# Side-chain changes in a minibinder against an antibiotic biosynthesis monooxygenase

Target, an antibiotic biosynthesis monooxygenase from Alphaproteobacteria: MPLTLLVLIPAKPGQGDALGEALKGLVAPTRAEAGNISYDAHRSNDNPDLFMMYETWESQAALDSHFQQPHMQAAMARLPELVEGELKLQGFTKIS

Starting design, a helical minibinder of 87 residues: GSMTKEELRRRFREYMRELLREQRRIFDENPGMSEEELFAVVSANLKLVREEFSDVSGQDGYRIMYSAFKMLGAGVVEYLEERAARQ

A model of the two together, with the target as the first chain:
């Protein structure tokens, strides 16, 4: 069953541009992964330090494999310095 | 499915506490590991998390995997910073 995830990612104050570049760098390699349906980075219009990833995956297994990828491993080294606090994640089921 | 969100959070915290300690022990016992090797340990530990919480699916399952990913990766960054400081 396809999975829909919305991930809110707040940057540390003043790190919005750096976080945006880091998230954009994940887009092409993630879209190339088997089992990725979509992977879209967004920046808040009202808060330039707030980002949102909209992700859809074919299965839980595809998402688990995503965490094993070199581009995600590289992101682990950088994102803690750029992100303020915890990620907020919500899952959805497509109803259309 | 009948586990409360509070019970799941406690279970996850307790498991991750022990897993993070074991991850760090592996790093300390193998001081010559490259960054690639350190993150290979993270990859192995993520598989253990998936297995330990195989009874949890859907939104709670995704939250567990993302949280574990962040915590295990932060452990590598912390270790690397400490190793550099011992220079």

The site on the target spanned strands and helices. The strands carried L3, L5, V7, E55 and L89, while the helices presented nonpolar F67, M72, M76 and L79 alongside polar Q60, D64, Q68, Q73 and E81.

All structures and binding changes described here were predicted by computation, not observed in experiments. Each design was made from, and compared with, the best one up to that point, called the template.

## M65Q

With M65Q made in helix 3, the binder was predicted to bind the target worse. Glutamine put a polar amide in place of a nonpolar side chain of similar length. Neither this design nor the starting one could be placed reliably on the target, so no contacts explained the result.

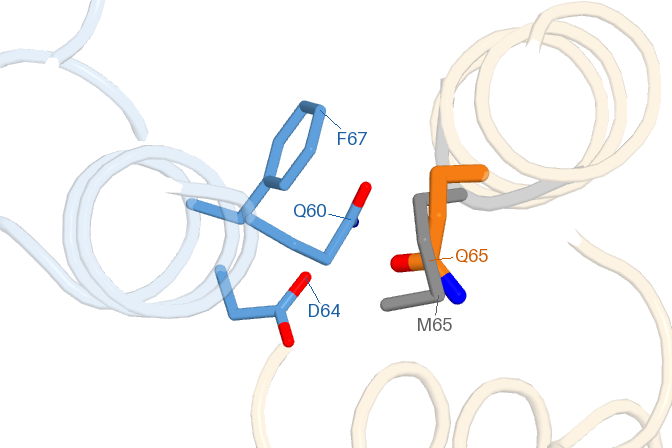
Close-up of M65Q, with the old side chain in gray, the new one in orange and target Q60, D64 and F67 in blue. Each close-up shows one of several predicted models, with close polar atoms joined by dashes; some don't hold up in repeat predictions, and the text doesn't count them.

## R50F

Introducing R50F in helix 2 gave looser predicted binding. A flexible, positively charged side chain became an aromatic ring, but the binder's position was uncertain both before and after, leaving the cause open. The starting design remained the template.

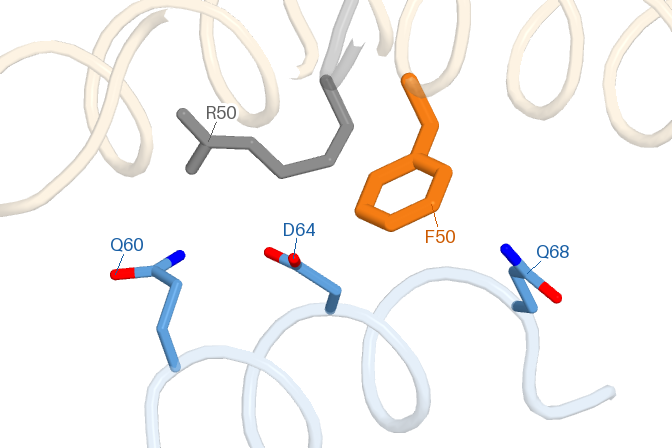
Close-up of R50F with target Q60, D64 and Q68.

## K70G

K70G, in helix 3, was a predicted improvement on the template. The binder now had a credible position on the target, with G70 just grazing target M76. Since glycine contributed so little contact, the gain probably came from removing a charged lysine from a largely nonpolar neighborhood. K70G was carried forward.

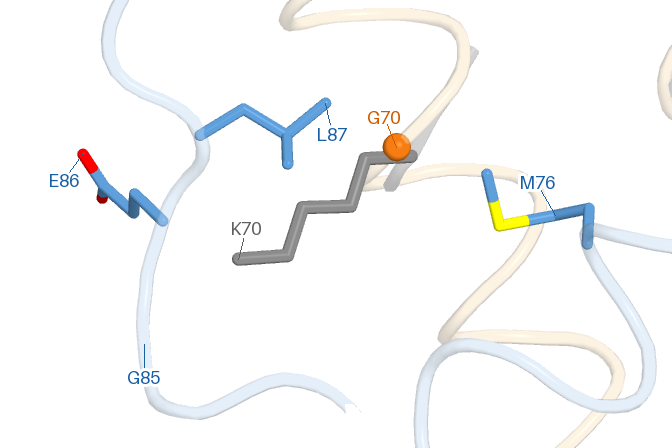
Close-up of K70G with target M76, G85, E86 and L87.

## F39H + L46M

F39H + L46M was worth a look because it impaired predicted binding. In the template's helix 2, F39 lay against target Q73, M76 and A77, and L46 brushed target F67 and Q68. The new design had no dependable placement. The more polar histidine may have covered that surface poorly, but its effect could not be separated from the methionine's.

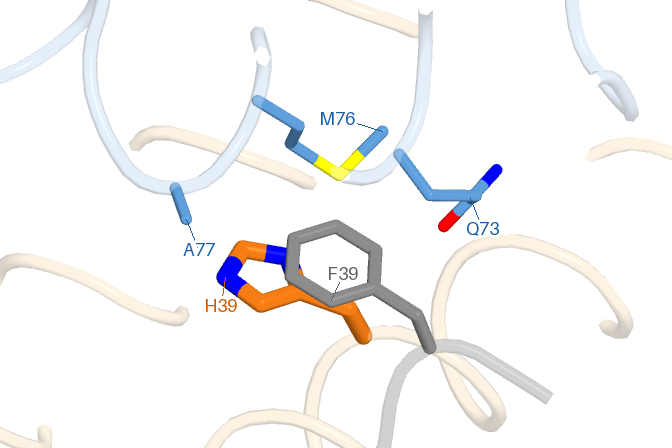
Close-up of F39H with target Q73, M76 and A77.

## F69Y

The F69Y variant was predicted to bind far less tightly than the template. F69, in helix 3, had nestled among target F67, M72, Q73 and M76, and with tyrosine the model no longer settled on a binding arrangement. The only addition was a hydroxyl, which suggested that this mostly nonpolar pocket lacked either room or a hydrogen-bond partner for it.

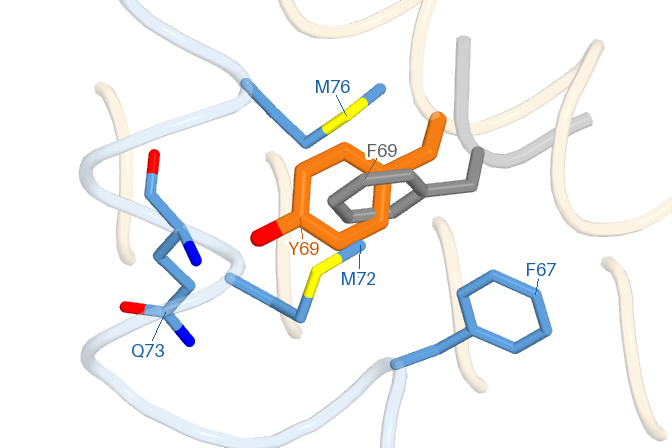
Close-up of F69Y with target F67, M72, Q73 and M76.

## R63M

With R63M made, the binder was expected to bind about equally well. R63, in helix 3, had only skimmed target L89, whereas methionine packed against it. The closer nonpolar contact brought no clear benefit, and the template kept arginine.

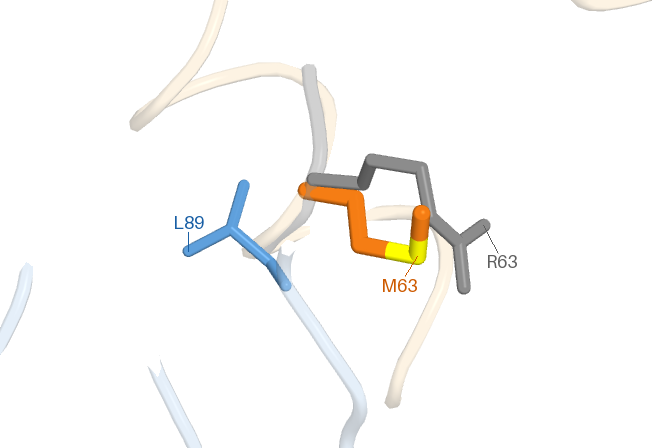
Close-up of R63M with target L89.

## S43D

Introducing S43D led to much looser predicted binding. S43, in helix 2, had hydrogen-bonded to target Q68 and Q73, while the aspartate design could not be positioned with confidence. Aspartate is larger, charged and normally unable to donate a side-chain hydrogen bond, any of which might have spoiled the close approach to these glutamines.

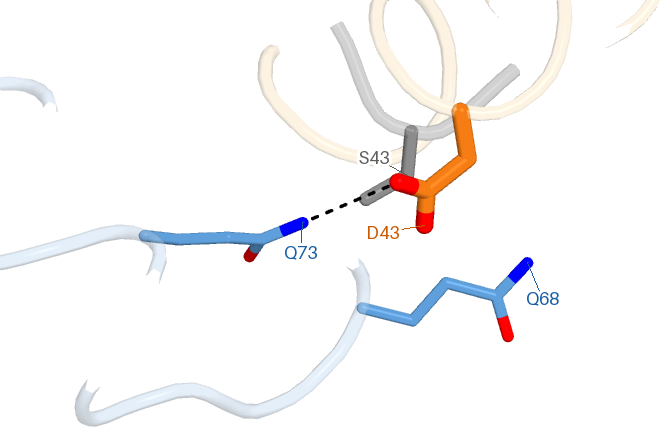
Close-up of S43D with target Q68 and Q73.

## Y66I

Y66I was a large computed regression from the template. From helix 3, Y66 had reached target L5, V7, L63, F67, L87 and L89 and formed a hydrogen bond with target E55. No reliable complex emerged with isoleucine. A short, branched side chain presumably could not fill the ring's space, and it had no hydroxyl to offer the glutamate.

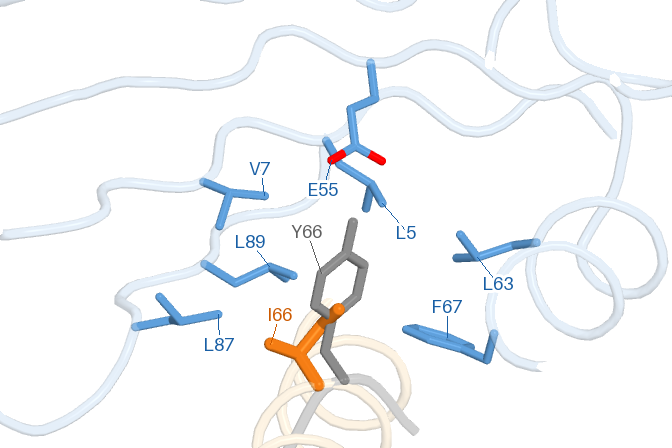
Close-up of Y66I with target L5, V7, E55, L63, F67, L87 and L89.

## F39L

F39L merited a look because it weakened modelled binding. Where the binder's phenylalanine had covered target Q73, M76 and A77, leucine reached only M76. Farther along helix 2, K47 gained packing against target Q68 and R50 against target D64, but these apparently did not make up for the smaller footprint. The template kept F39.

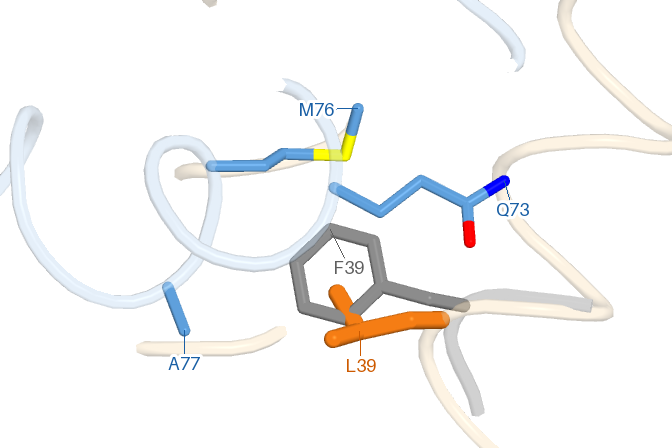
Close-up of F39L with target Q73, M76 and A77.

## M65D + G73Y

The M65D + G73Y variant was predicted to bind much less tightly than the template. In helix 3, M65 had rested on target F67 and G73 had lightly touched target M76; afterward the binder's placement was unresolved. A charge beside the phenylalanine or a bulky ring in glycine's place could each have been responsible, and neither was tried alone.

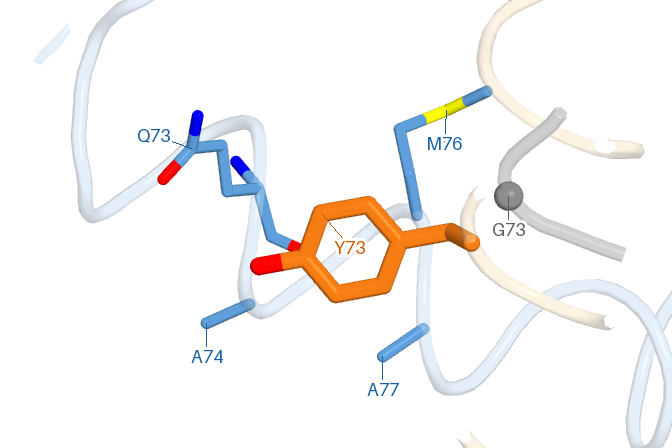
Close-up of G73Y with target Q73, A74, M76 and A77.

## F39Y + G61K

With F39Y + G61K made, the binder was predicted to bind far worse. The template had F39 against target Q73, M76 and A77, and G61, in helix 3, in marginal contact with target Q60. The new design gave no trustworthy arrangement to compare. The added hydroxyl, the long charged lysine or both may have been hard to accommodate.

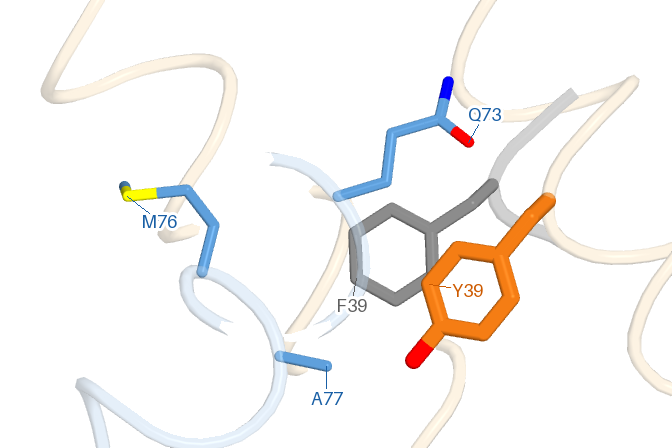
Close-up of binder change F39Y with target Q73, M76 and A77.

## Q59E

Introducing Q59E left predicted binding roughly steady. Q59, at the start of helix 3, had contacted target G91 and hydrogen-bonded to its backbone. Glutamate lay against target Q90 instead, and binder Y66 lost contact with target L5. The hydrogen bond therefore seemed dispensable, but the change offered no advantage and was not kept.

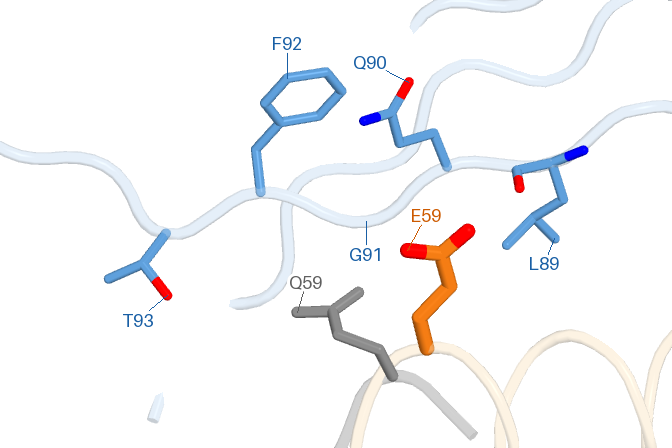
Close-up of Q59E with target L89, Q90, G91, F92 and T93.

## R50H

R50H was a large predicted step back from the template. R50 had formed a salt bridge with target D64 and leaned on target Q60, and the histidine design had no well-defined position. Histidine is shorter and mostly uncharged at neutral pH, so it probably could not sustain the pairing with the aspartate.

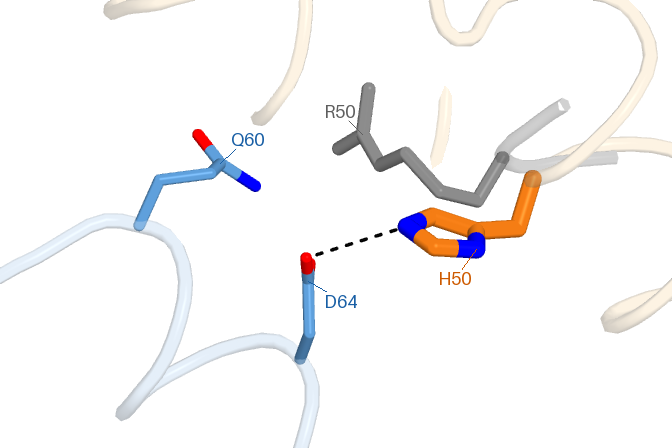
Close-up of R50H with target Q60 and D64.

## Y62A + E81K

Y62A + E81K was worth a look because it greatly improved predicted binding. Early in helix 3, Y62 had contacted target L3, L5, Q60 and L63, whereas alanine sat against target L5 and L89. Near the other end of the helix, binder E81 had lacked a stable partner, whereas K81 formed a salt bridge with the target's own E81.

Contacts shifted elsewhere too. Binder K47 gained packing on target Q68, R50 gained packing on target D64, and the backbone of G58 hydrogen-bonded to target Q60, while Y66 lost target L5 and L63. The smaller residue may have let the binder settle differently, and the charge reversal may have turned repulsion into attraction. Neither change was isolated, and both were carried forward.

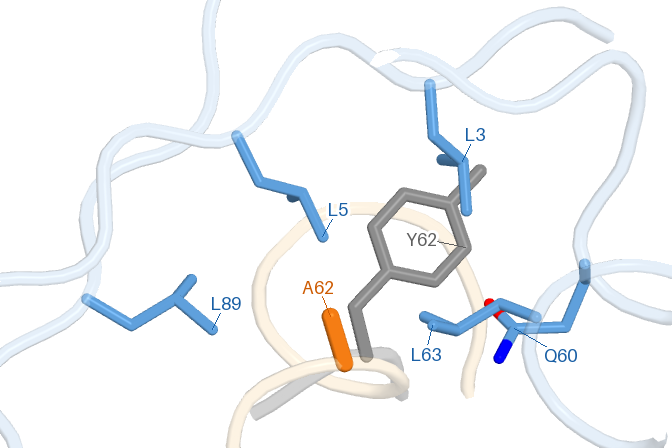
Close-up of Y62A with target L3, L5, Q60, L63 and L89.

## F39L on the Y62A + K70G + E81K template

This F39L variant was predicted to bind more tightly than the template. F39 had contacted target M76 and A77; leucine kept A77, and binder F69 gained contact with target A75. The same change had hurt earlier, so its value depended on the rest of the binder. Perhaps the rearranged interface suited a smaller side chain, though the contacts alone did not establish why. F39L was carried forward.

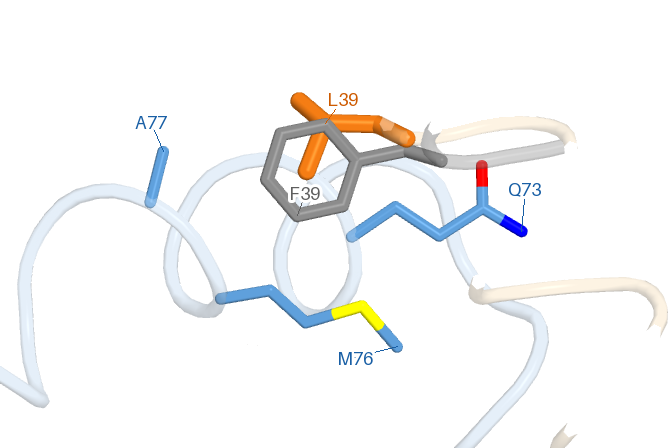
Close-up of F39L with target Q73, M76 and A77.

## R50Y

With R50Y made, the binder was expected to bind worse. Tyrosine still lay against target D64 but could not form arginine's salt bridge. Binder G58 also lost its hydrogen bond to target Q60, and Y66 its packing on target E55. Phenylalanine, histidine and tyrosine had each fallen short here, consistent with a need for arginine's reach and positive charge.

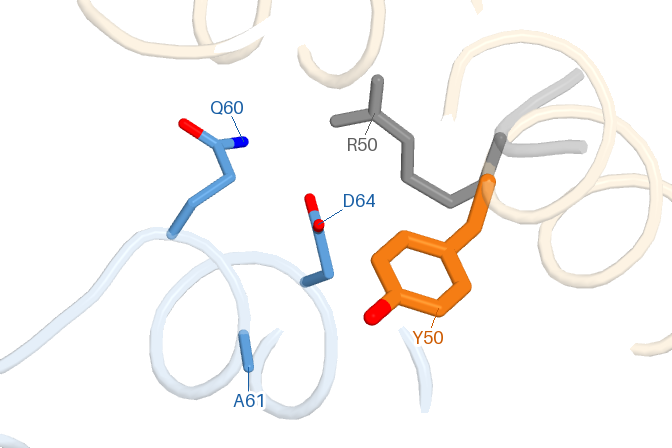
Close-up of R50Y with target Q60, A61 and D64.

## G70M

Introducing G70M gave tighter predicted binding, and the change was kept. G70 had no persistent target contact in this template, while methionine extended onto target L79, P80, V83 and L87. A flexible nonpolar side chain plausibly suited this hydrophobic patch. Its fit also suggested that the original lysine had suffered more from charge than from size, although the two were tried in different templates.

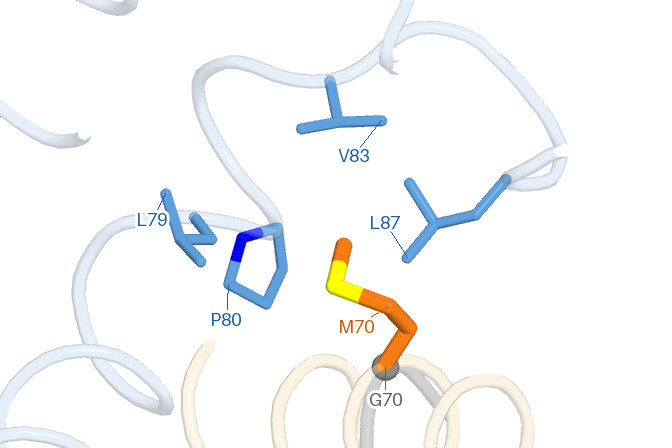
Close-up of G70M with target L79, P80, V83 and L87.

## F39L + Y62A + K70M + E81K

The best design of the series differed from the start by these changes. Its predicted binding was far better than the starting design's, and its interface was modelled with confidence.

Final sequence: GSMTKEELRRRFREYMRELLREQRRIFDENPGMSEEELLAVVSANLKLVREEFSDVSGQDGARIMYSAFMMLGAGVVEYLKERAARQ

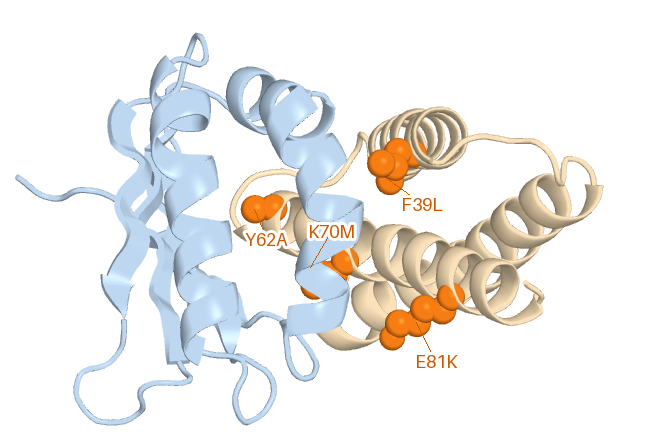
The whole final complex, with the target in pale blue, the binder in pale orange and the side chains that differ from the start as orange spheres.

## What this target wants from a binder

The predictions favored a largely nonpolar face on binder helix 3. At its center, F69 sat among target F67, M72, A75, M76 and L79, and Y66 combined ring packing with a hydrogen bond to target E55. Methionine at binder position 70 covered the patch around target L79 and V83, and M65 lay against target F67. A small residue at 62 and a lysine at 81, facing target E81, were favored as a pair.

On helix 2, the predictions favored arginine at 50 opposite target D64, and a small, neutral serine at 43 beside target Q68. Position 39 did best with a nonpolar side chain: phenylalanine before Y62A + E81K and leucine afterward. A change rejected on one template could thus be worth retrying once the interface had shifted.

Binder positions 59 and 63 each tolerated the replacement tried. The predictions argued against a hydroxyl on the ring at 69, isoleucine in place of the ring at 66, aspartate at 43, aromatic residues at 50, lysine at 70 and polar residues at 65. Larger residues in place of binder G61 and G73 also warranted caution, though they were tried only alongside other changes.